# Fitting a nanobody to the helical face of a DUF4259 protein

How do you grip a surface that is both acidic and oily? Carboxylates are costly to pull out of water, hydrocarbon side chains gain by being covered, and at this site they sit side by side on helices. Our target is a DUF4259 domain-containing protein from unclassified Bacteroidota, and our binder is a 115-residue nanobody.

Here is the target: MTNSTFSNFESETTATFTEDLIVNGYGLIAIALETIIDDAENADIISCEEALLSSEIIAAATGNPAHDFPGDLLEWMHTHIPQGSAEHANLLEMREKAADAIDNIVTNSELRELWEDTNSFSEWFDAQVALQKRILE

And here is the starting binder: QVQLVESGGGLVQAGGSLRLSCAASGFTDEPRSYYWYRQAPGKEREWVAAILSKGGPTEYADSVKGRFTISRDNAKNTVYLQMNSLKPEDTAVYYCYVVQKGPYWGQGTQVTVSA

Folding the sequences together gives this model.
Amino acid sequence: MTNSTFSNFESETTATFTEDLIVNGYGLIAIALETIIDDAENADIISCEEALLSSEIIAAATGNPAHDFPGDLLEWMHTHIPQGSAEHANLLEMREKAADAIDNIVTNSELRELWEDTNSFSEWFDAQVALQKRILE
Amino acid sequence: QVQLVESGGGLVQAGGSLRLSCAASGFTDEPRSYYWYRQAPGKEREWVAAILSKGGPTEYADSVKGRFTISRDNAKNTVYLQMNSLKPEDTAVYYCYVVQKGPYWGQGTQVTVSA
């Protein structure tokens, strides 16, 4: 067993999605997941990455953040999605939707096609399986 | 009530083969994907293989690729793990896992590979 070296936070989408969340609010998380649930096979790479980042935020809301979860995003969550808030409860209600979105992305998507052609596909896939587990635990 | 039941584990010599089964029951909708995990003594549970969506792709951890094959029989609601060319390092409890509306884990089945 090797530890995964892949991180969903290494993409350029991380910075732009974080800025969008700060400006437009946490409602973008539901939109990102629903975009993938509605049509994963035709969603572009950025939409897939936004759904995976949204799933990372939900994992953090359940108490299971990635080891490398960005500090500025964690601070944003503490300010705008504090424990006990309606916003926090709404994120926890999306856990199954997030797991379903991840399953769709790893099964058939433009993002899967991108990673299939690399030497890092196994690490990418492992990271998404681990993310599903962190969301549901 | 959802239930996953693994079977087929046992003691086998290195180089041998085993076929594990996982029978699924109680799901309102058939599971889209099934995962196999394993846990060796003193280690964390690790992913081994996945069969994604009905008729979708199969994926394997690097440590088992080429030796293990996951498959499913939807008529029996059963997923299988065919394990060939077994090594002592494959010794573990093997678990069936479904993420859908879960998590759901089976009770596990012990596989022991002797030198």

Every structure and every effect on binding here is computed, and none has been tested experimentally. Residues are numbered sequentially along each chain, without an antibody numbering scheme. Each variant is built on the best design so far, the incumbent, and compared with it.

## CDR3 and the target's C-terminal helix

The Val99Pro/Pro103Val variant is predicted to leave this binder about as able to bind the target as before. Binder Val99 rests against target Gln132 and Leu136, whereas proline only grazes Gln132. At binder position 103, valine takes over proline's contact with Leu136. Elsewhere, framework Lys65 loses its hydrogen bond to target Ser122. These losses appear tolerable, and the starting design remains the incumbent.

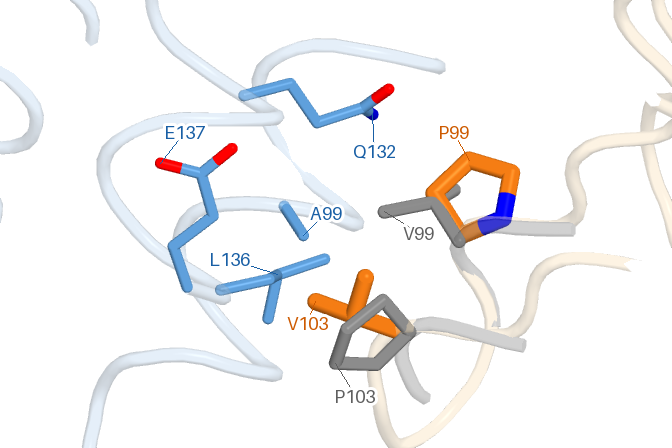
Val99Pro/Pro103Val, with old side chains in gray, new ones in orange, and target Ala99, Gln132, Leu136 and Glu137 in blue. These views use one predicted model apiece and draw its polar contacts as dashes; some don't hold up in repeat predictions, and the text doesn't count them.

## CDR1 and CDR2 across the helices

We evaluate Tyr35Asp/Ala50Glu, which hurts predicted binding. Binder Tyr35 hydrogen-bonds to target Asp103 and Gln132 and lies against Val129, while binder Ala50 just reaches target Phe125. The variant cannot be placed reliably on the target, so its contacts are unknown. Plausibly, losing a ring and bringing two carboxylates toward an acidic, partly nonpolar surface costs both packing and electrostatic fit.

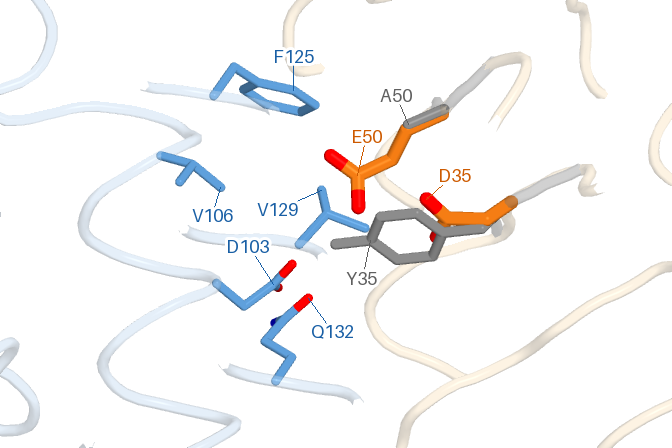
Tyr35Asp/Ala50Glu laid onto the incumbent's pose, with target Asp103, Phe125, Val129 and Gln132.

The Ser33Gly/Leu52Phe variant is one to drop: it is expected to bind worse. In the incumbent, Ser33 hydrogen-bonds to target Asp103, and Leu52 sits against target Val106 and Phe125. Glycine removes the hydroxyl, phenylalanine demands more room, and no dependable binding arrangement emerges. Either change could be responsible.

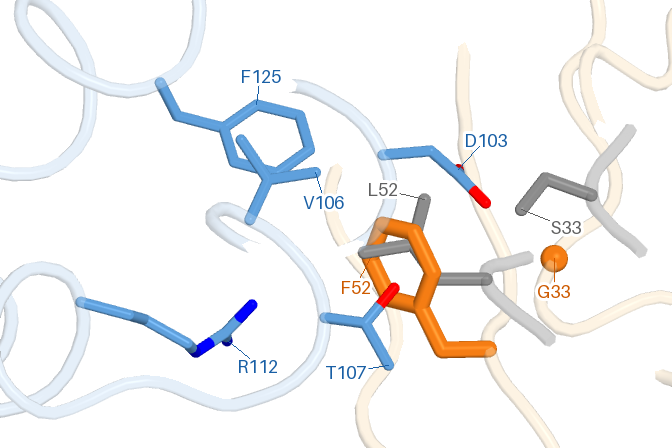
Ser33Gly/Leu52Phe beside target Asp103, Val106, Thr107 and Phe125.

Pro57Glu/Glu59Ile is predicted to leave the binder less able to bind. Binder Pro57 leans on target Arg112, and binder Glu59 forms a salt bridge with that arginine while touching target Phe121 and Phe125. Isoleucine cannot pair with a charge. You might imagine the new glutamate taking over, but the modelled complex is too uncertain to show any such rescue. We keep the starting design.

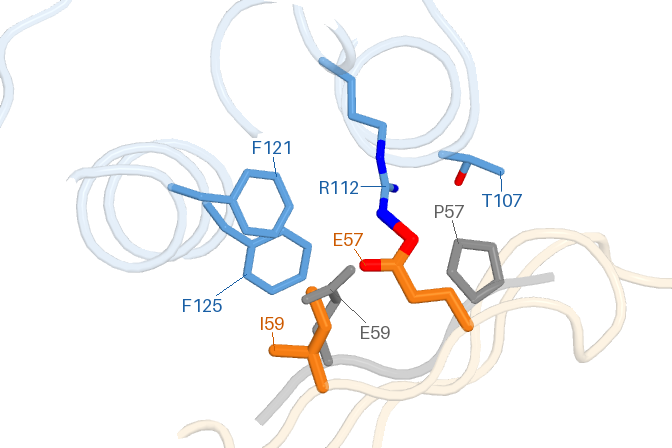
Pro57Glu/Glu59Ile with target Thr107, Arg112, Phe121 and Phe125.

## CDR2 and CDR3 on either side of the site

Next we evaluate Gly55Asn/Pro103Val, which greatly helps predicted binding. Binder position 55 makes no lasting target contact as either glycine or asparagine. Binder Val103 keeps proline's contact with target Leu136 and also reaches Glu96. CDR1 gains as well: Arg32 touches target Thr107, Ser33 hydrogen-bonds to it, and Tyr35 presses against target Asp103. In the framework, Trp47 lets go of target Asp126, and Lys65 of target Ser122.

Notice that Pro103Val brings no gain when paired with Val99Pro. Perhaps that proline masks a benefit, or perhaps Asn55 helps indirectly by shaping CDR2. Both changes go forward in the new incumbent.

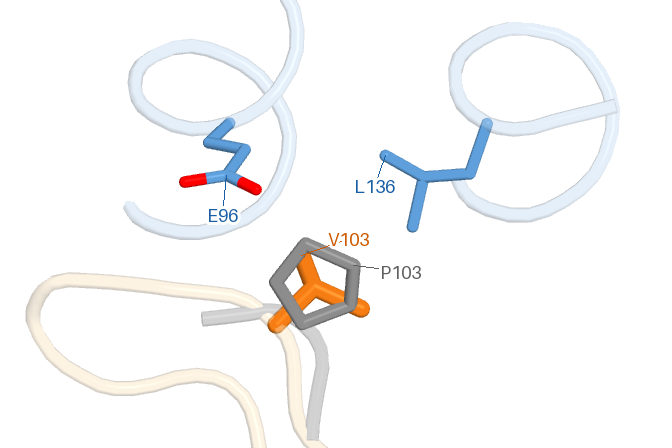
Pro103Val with target Glu96 and Leu136, the earlier binder laid onto the new pose.

Val99Thr/Gln100Ser is a variant to discard, with far worse computed binding. In this incumbent, binder Val99 lies against target Ala99, Asp100 and Asp103, and binder Gln100 skims target Asp100. The variant sits differently, with Thr99 only brushing target Gln132 and Leu136, and Ser100 brushing that same leucine.

Binder Ser33 loses its hydrogen bonds to target Asp103 and Thr107, and binder Arg32 trades target Thr107 for Ala99. New contacts from binder Tyr35 to target Val129 and binder Trp47 to target Ser122 apparently do not compensate. A hydroxyl in place of a packed methyl group may be the trouble, though the changes are not separated.

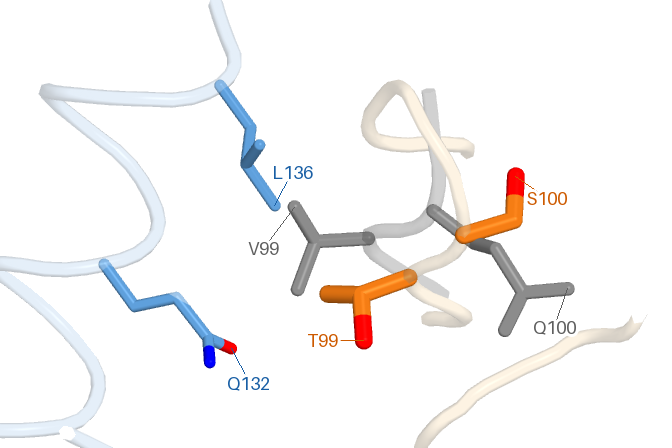
Val99Thr/Gln100Ser with target Gln132 and Leu136, the earlier binder laid onto the new pose.

The Leu52Ile/Lys101His variant is expected to leave the binder far less able to bind. Binder Leu52 contacts target Thr107 and Phe125 and has a backbone hydrogen bond with Thr107; binder Lys101 has one with target Asp100. The variant finds no convincing placement. Isoleucine branches closer to the backbone and histidine is stiffer than lysine, so either might disturb the geometry behind those bonds.

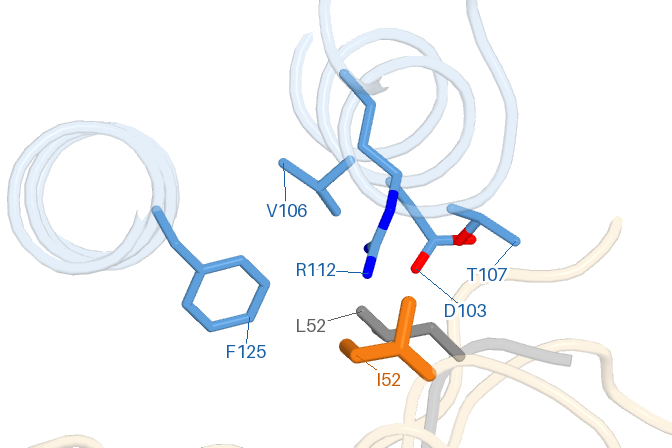
Leu52Ile among target Asp103, Val106, Thr107 and Phe125.

Now we assess Leu52Phe/Gln100Ser, which helps modelled binding. The binder shifts, and Phe52 spreads across target Asp103, Val106, Thr107 and Phe125, covering more than leucine but giving up its backbone hydrogen bond. Binder position 100 swaps a glancing contact with target Asp100 for one with Leu136. Binder Tyr35 settles onto target Phe125 and Val129, and framework Tyr37 gains a hydrogen bond to target Asp126. Meanwhile, binder Arg32 and Ser33 release target Thr107, and Ser33 loses its bond to target Asp103.

Broader aromatic packing seems to outweigh the lost hydrogen bonds. Yet we have met each change in a losing pair, so the benefit probably depends on context. This variant becomes the incumbent, adding both changes to Asn55 and Val103.

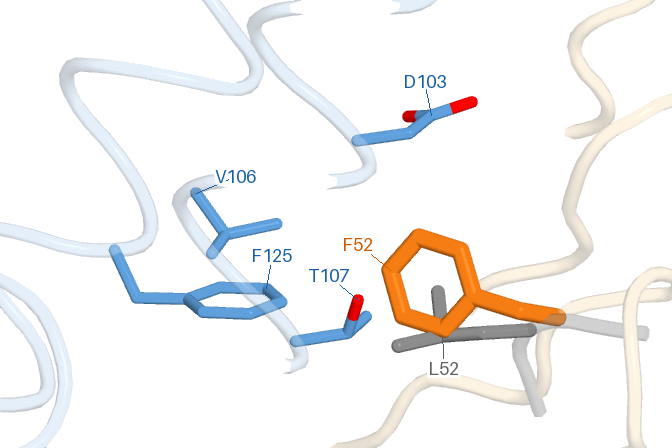
Leu52Phe with target Asp103, Val106, Thr107 and Phe125, the earlier binder laid onto the new pose.

## The acidic stretch and the rim

Pro31Ile/Lys101Thr is a drop: it is predicted to bind worse. Binder position 31 has no steady partner before or after, and binder Thr101 touches target Glu96 as the lysine does. The contacts alone do not explain the loss. Removing a positive charge near an acid, or a proline's restraint on CDR1, might.

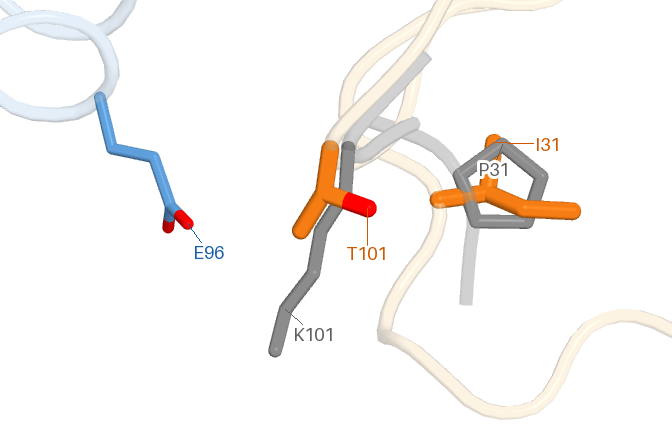
Pro31Ile/Lys101Thr with target Glu96.

Arg32Glu/Lys101Ser is computed to leave the binder much less able to bind. Binder Arg32 lies over target Ala99 and forms salt bridges with Asp100 and Asp103, while binder Lys101 meets target Glu96. The variant reverses one positive charge and removes the other, and has no trustworthy bound position. Repulsion from this row of acids is a natural inference.

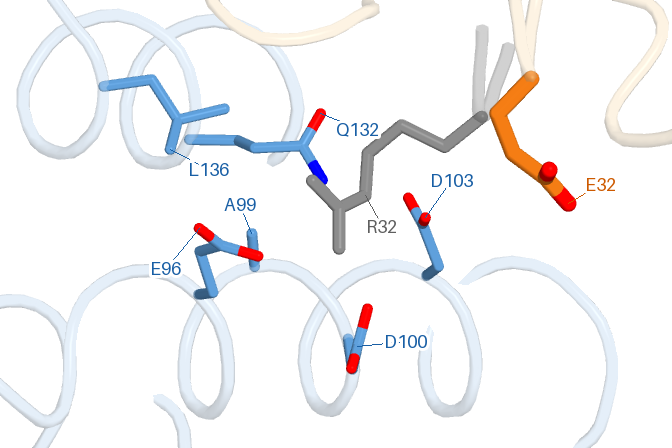
Arg32Glu laid onto the incumbent's pose, with target Glu96, Ala99, Asp100 and Asp103.

We evaluate Pro31Ile/Ser53Leu, which neither helps nor hurts predicted binding appreciably. Neither position holds on to the target, with the old side chains or the new. Binder Lys101 gains a salt bridge to target Glu96, but the incumbent stays. Since Pro31Ile is tolerated here, suspicion for its earlier loss leans toward its partner there, Lys101Thr.

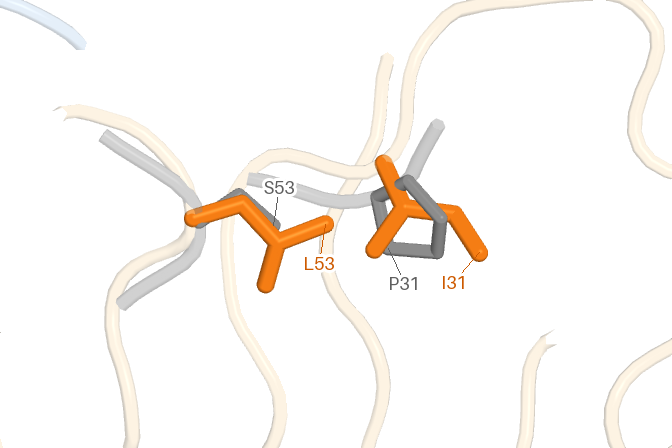
Pro31Ile/Ser53Leu, with no target residue near enough to be drawn.

Arg32Ser/Tyr35Glu is one to reject, with far weaker modelled binding. Serine cannot replace binder Arg32's salt bridges to target Asp100 and Asp103, and glutamate puts a charge where binder Tyr35 covers target Phe125 and Val129. No reliable complex results, probably because charge pairing and nonpolar packing suffer together.

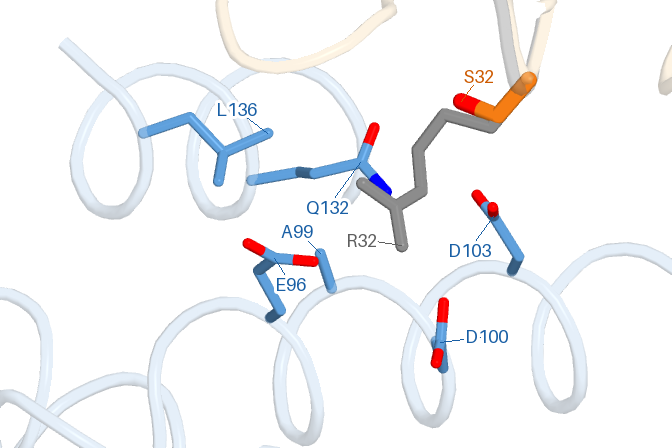
Arg32Ser laid onto the incumbent's pose, with target Glu96, Ala99, Asp100 and Asp103.

## The middle of the site, around target Asp103 and Phe125

The Ser33Ile/Lys54Ile variant is predicted to leave the binder far less able to bind. Binder Ser33 now only grazes target Gln132, and binder Lys54 has no consistent partner, so lost contacts explain little. The variant's placement is unresolved. Position 33 may lack room for a branched side chain, or CDR2 may miss its positive charge near an acidic target.

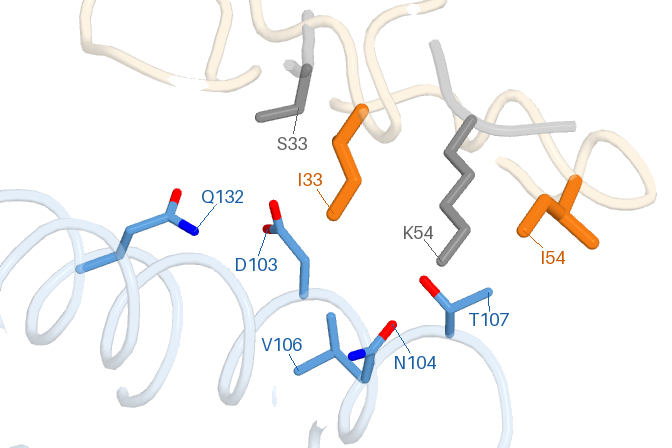
Ser33Ile/Lys54Ile with target Asp103, Asn104, Thr107 and Gln132.

We turn to Ser33Thr/Tyr35Gln, which badly hurts computed binding. Threonine adds a methyl group to a binder residue near target Gln132. Glutamine can hydrogen-bond, but lacks the flat ring that binder Tyr35 lays on target Phe125 and Val129. Without a credible bound structure, crowding and lost packing both remain possible causes.

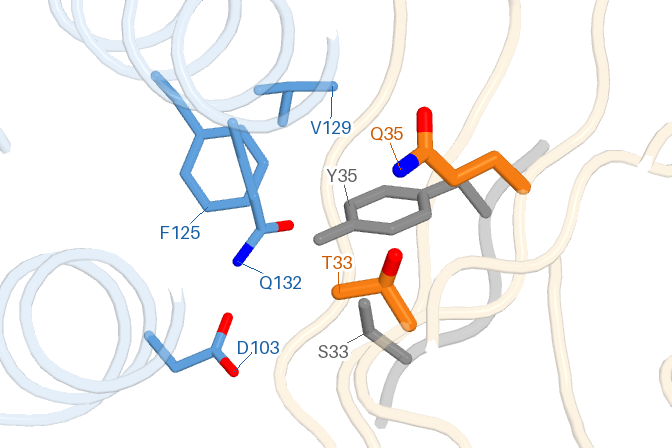
Ser33Thr/Tyr35Gln with target Asp103, Phe125, Val129 and Gln132.

Ser33Thr/Phe52Trp is a drop, expected to bind far worse. Locally it looks attractive: binder Trp52 keeps phenylalanine's contacts with target Asp103, Val106, Thr107 and Phe125 and adds a hydrogen bond to Asp103. Binder Thr33 brushes that aspartate instead of target Gln132. Farther away, however, binder Tyr37 loses its hydrogen bond to target Asp126, and binder Trp47 and Ala50 lose their packing against target Ser122 and Phe125, respectively. The added bulk may prop the neighboring surface away from the target, costing more than a new bond repays.

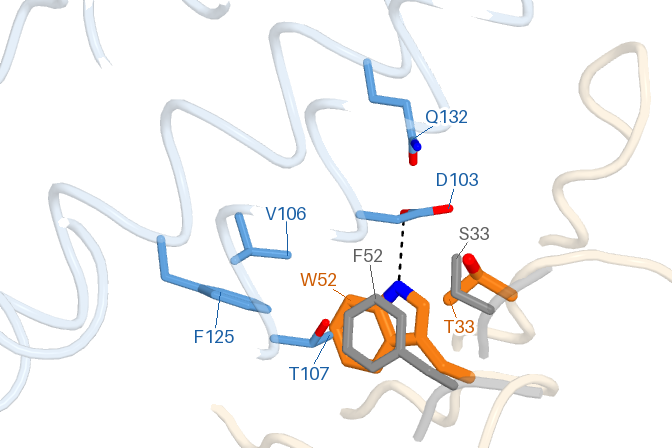
Ser33Thr/Phe52Trp with target Asp103, Val106, Thr107, Phe125 and Gln132.

Tyr35Phe/Phe52Tyr is predicted to leave the binder much less able to bind. Both incumbent rings touch target Phe125, with Tyr35 also on target Val129 and Phe52 on target Asp103, Val106 and Thr107. The variant merely removes one hydroxyl and adds another, yet has no well-defined docking. A hydroxyl at 52 may be costly to bury, or the one at 35 may matter in a way the contacts do not show.

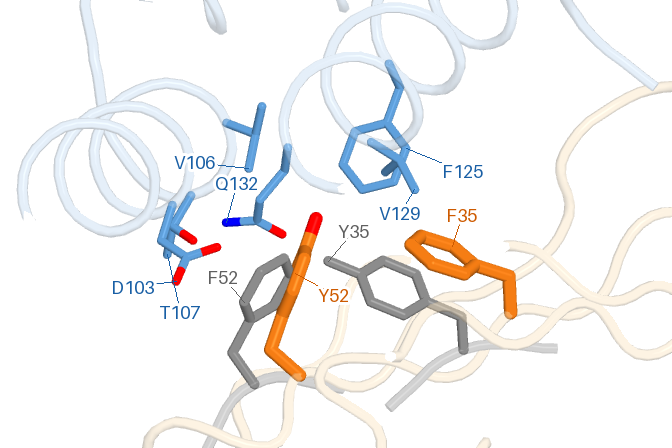
Tyr35Phe/Phe52Tyr with target Asp103, Val106, Thr107, Phe125 and Val129.

We evaluate Phe52Gly/Lys101Val, which sharply hurts predicted binding. Glycine deletes the binder ring that spans target Asp103, Val106, Thr107 and Phe125, and valine removes the charge beside target Glu96. The binder's position becomes uncertain, and both losses plausibly contribute. The incumbent stays.

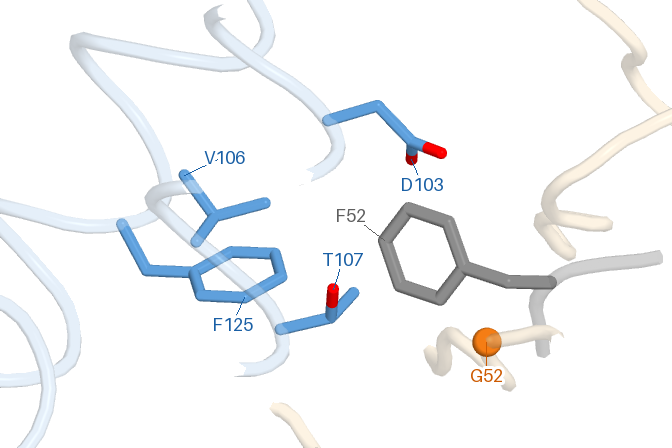
Phe52Gly with target Asp103, Val106, Thr107 and Phe125.

## The whole interface

The best design overall carries Leu52Phe/Gly55Asn/Gln100Ser/Pro103Val. It is predicted to bind far better than the starting nanobody, and its interface is modelled with confidence.

Its sequence is: QVQLVESGGGLVQAGGSLRLSCAASGFTDEPRSYYWYRQAPGKEREWVAAIFSKNGPTEYADSVKGRFTISRDNAKNTVYLQMNSLKPEDTAVYYCYVVSKGVYWGQGTQVTVSA

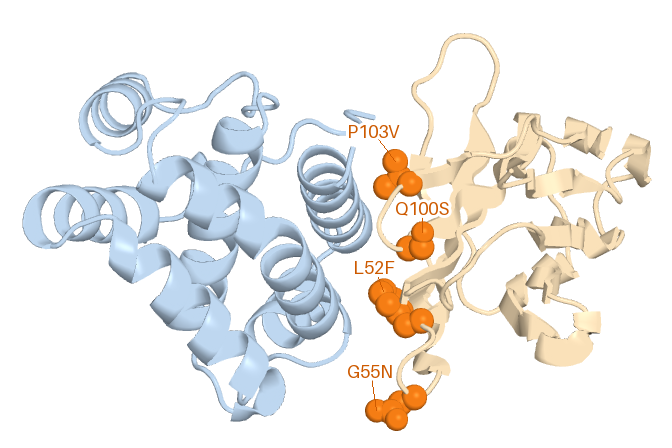
The final complex, with the target in pale blue, the binder in pale orange, and side chains that differ from the start as orange spheres.

So what does this target want? The predictions favor an aromatic center around target Phe125. Binder Phe52 reaches from there to target Asp103, Val106 and Thr107, binder Tyr35 extends to target Val129, and a small Ala50 fits alongside. The framework joins in, with Trp47 spread over target Phe121, Ser122, Phe125 and Asp126, and with Tyr37 and Asp62 hydrogen-bonded to target Asp126 and Ser122, although no variant changes those three binder residues.

Around that center, the predictions favor complementary charge: binder Arg32 against target Asp100 and Asp103, binder Lys101 near target Glu96, and binder Glu59 against target Arg112. In CDR3, a compact, nonpolar Val103 meets target Lys133 and Leu136. Binder Asn55 and Ser100 come with the improvements, but their separate contributions are unknown.

They disfavor variants that bring acids to binder positions 32, 35 or 50, strip away those complementary charges, or replace the small Ser33. Even look-alike aromatics at 35 and 52 fare poorly in the pairs tried. Because every change comes with a partner, these preferences are inferences, but together they point to closely fitted rings over the nonpolar patch and opposite charges around its edge.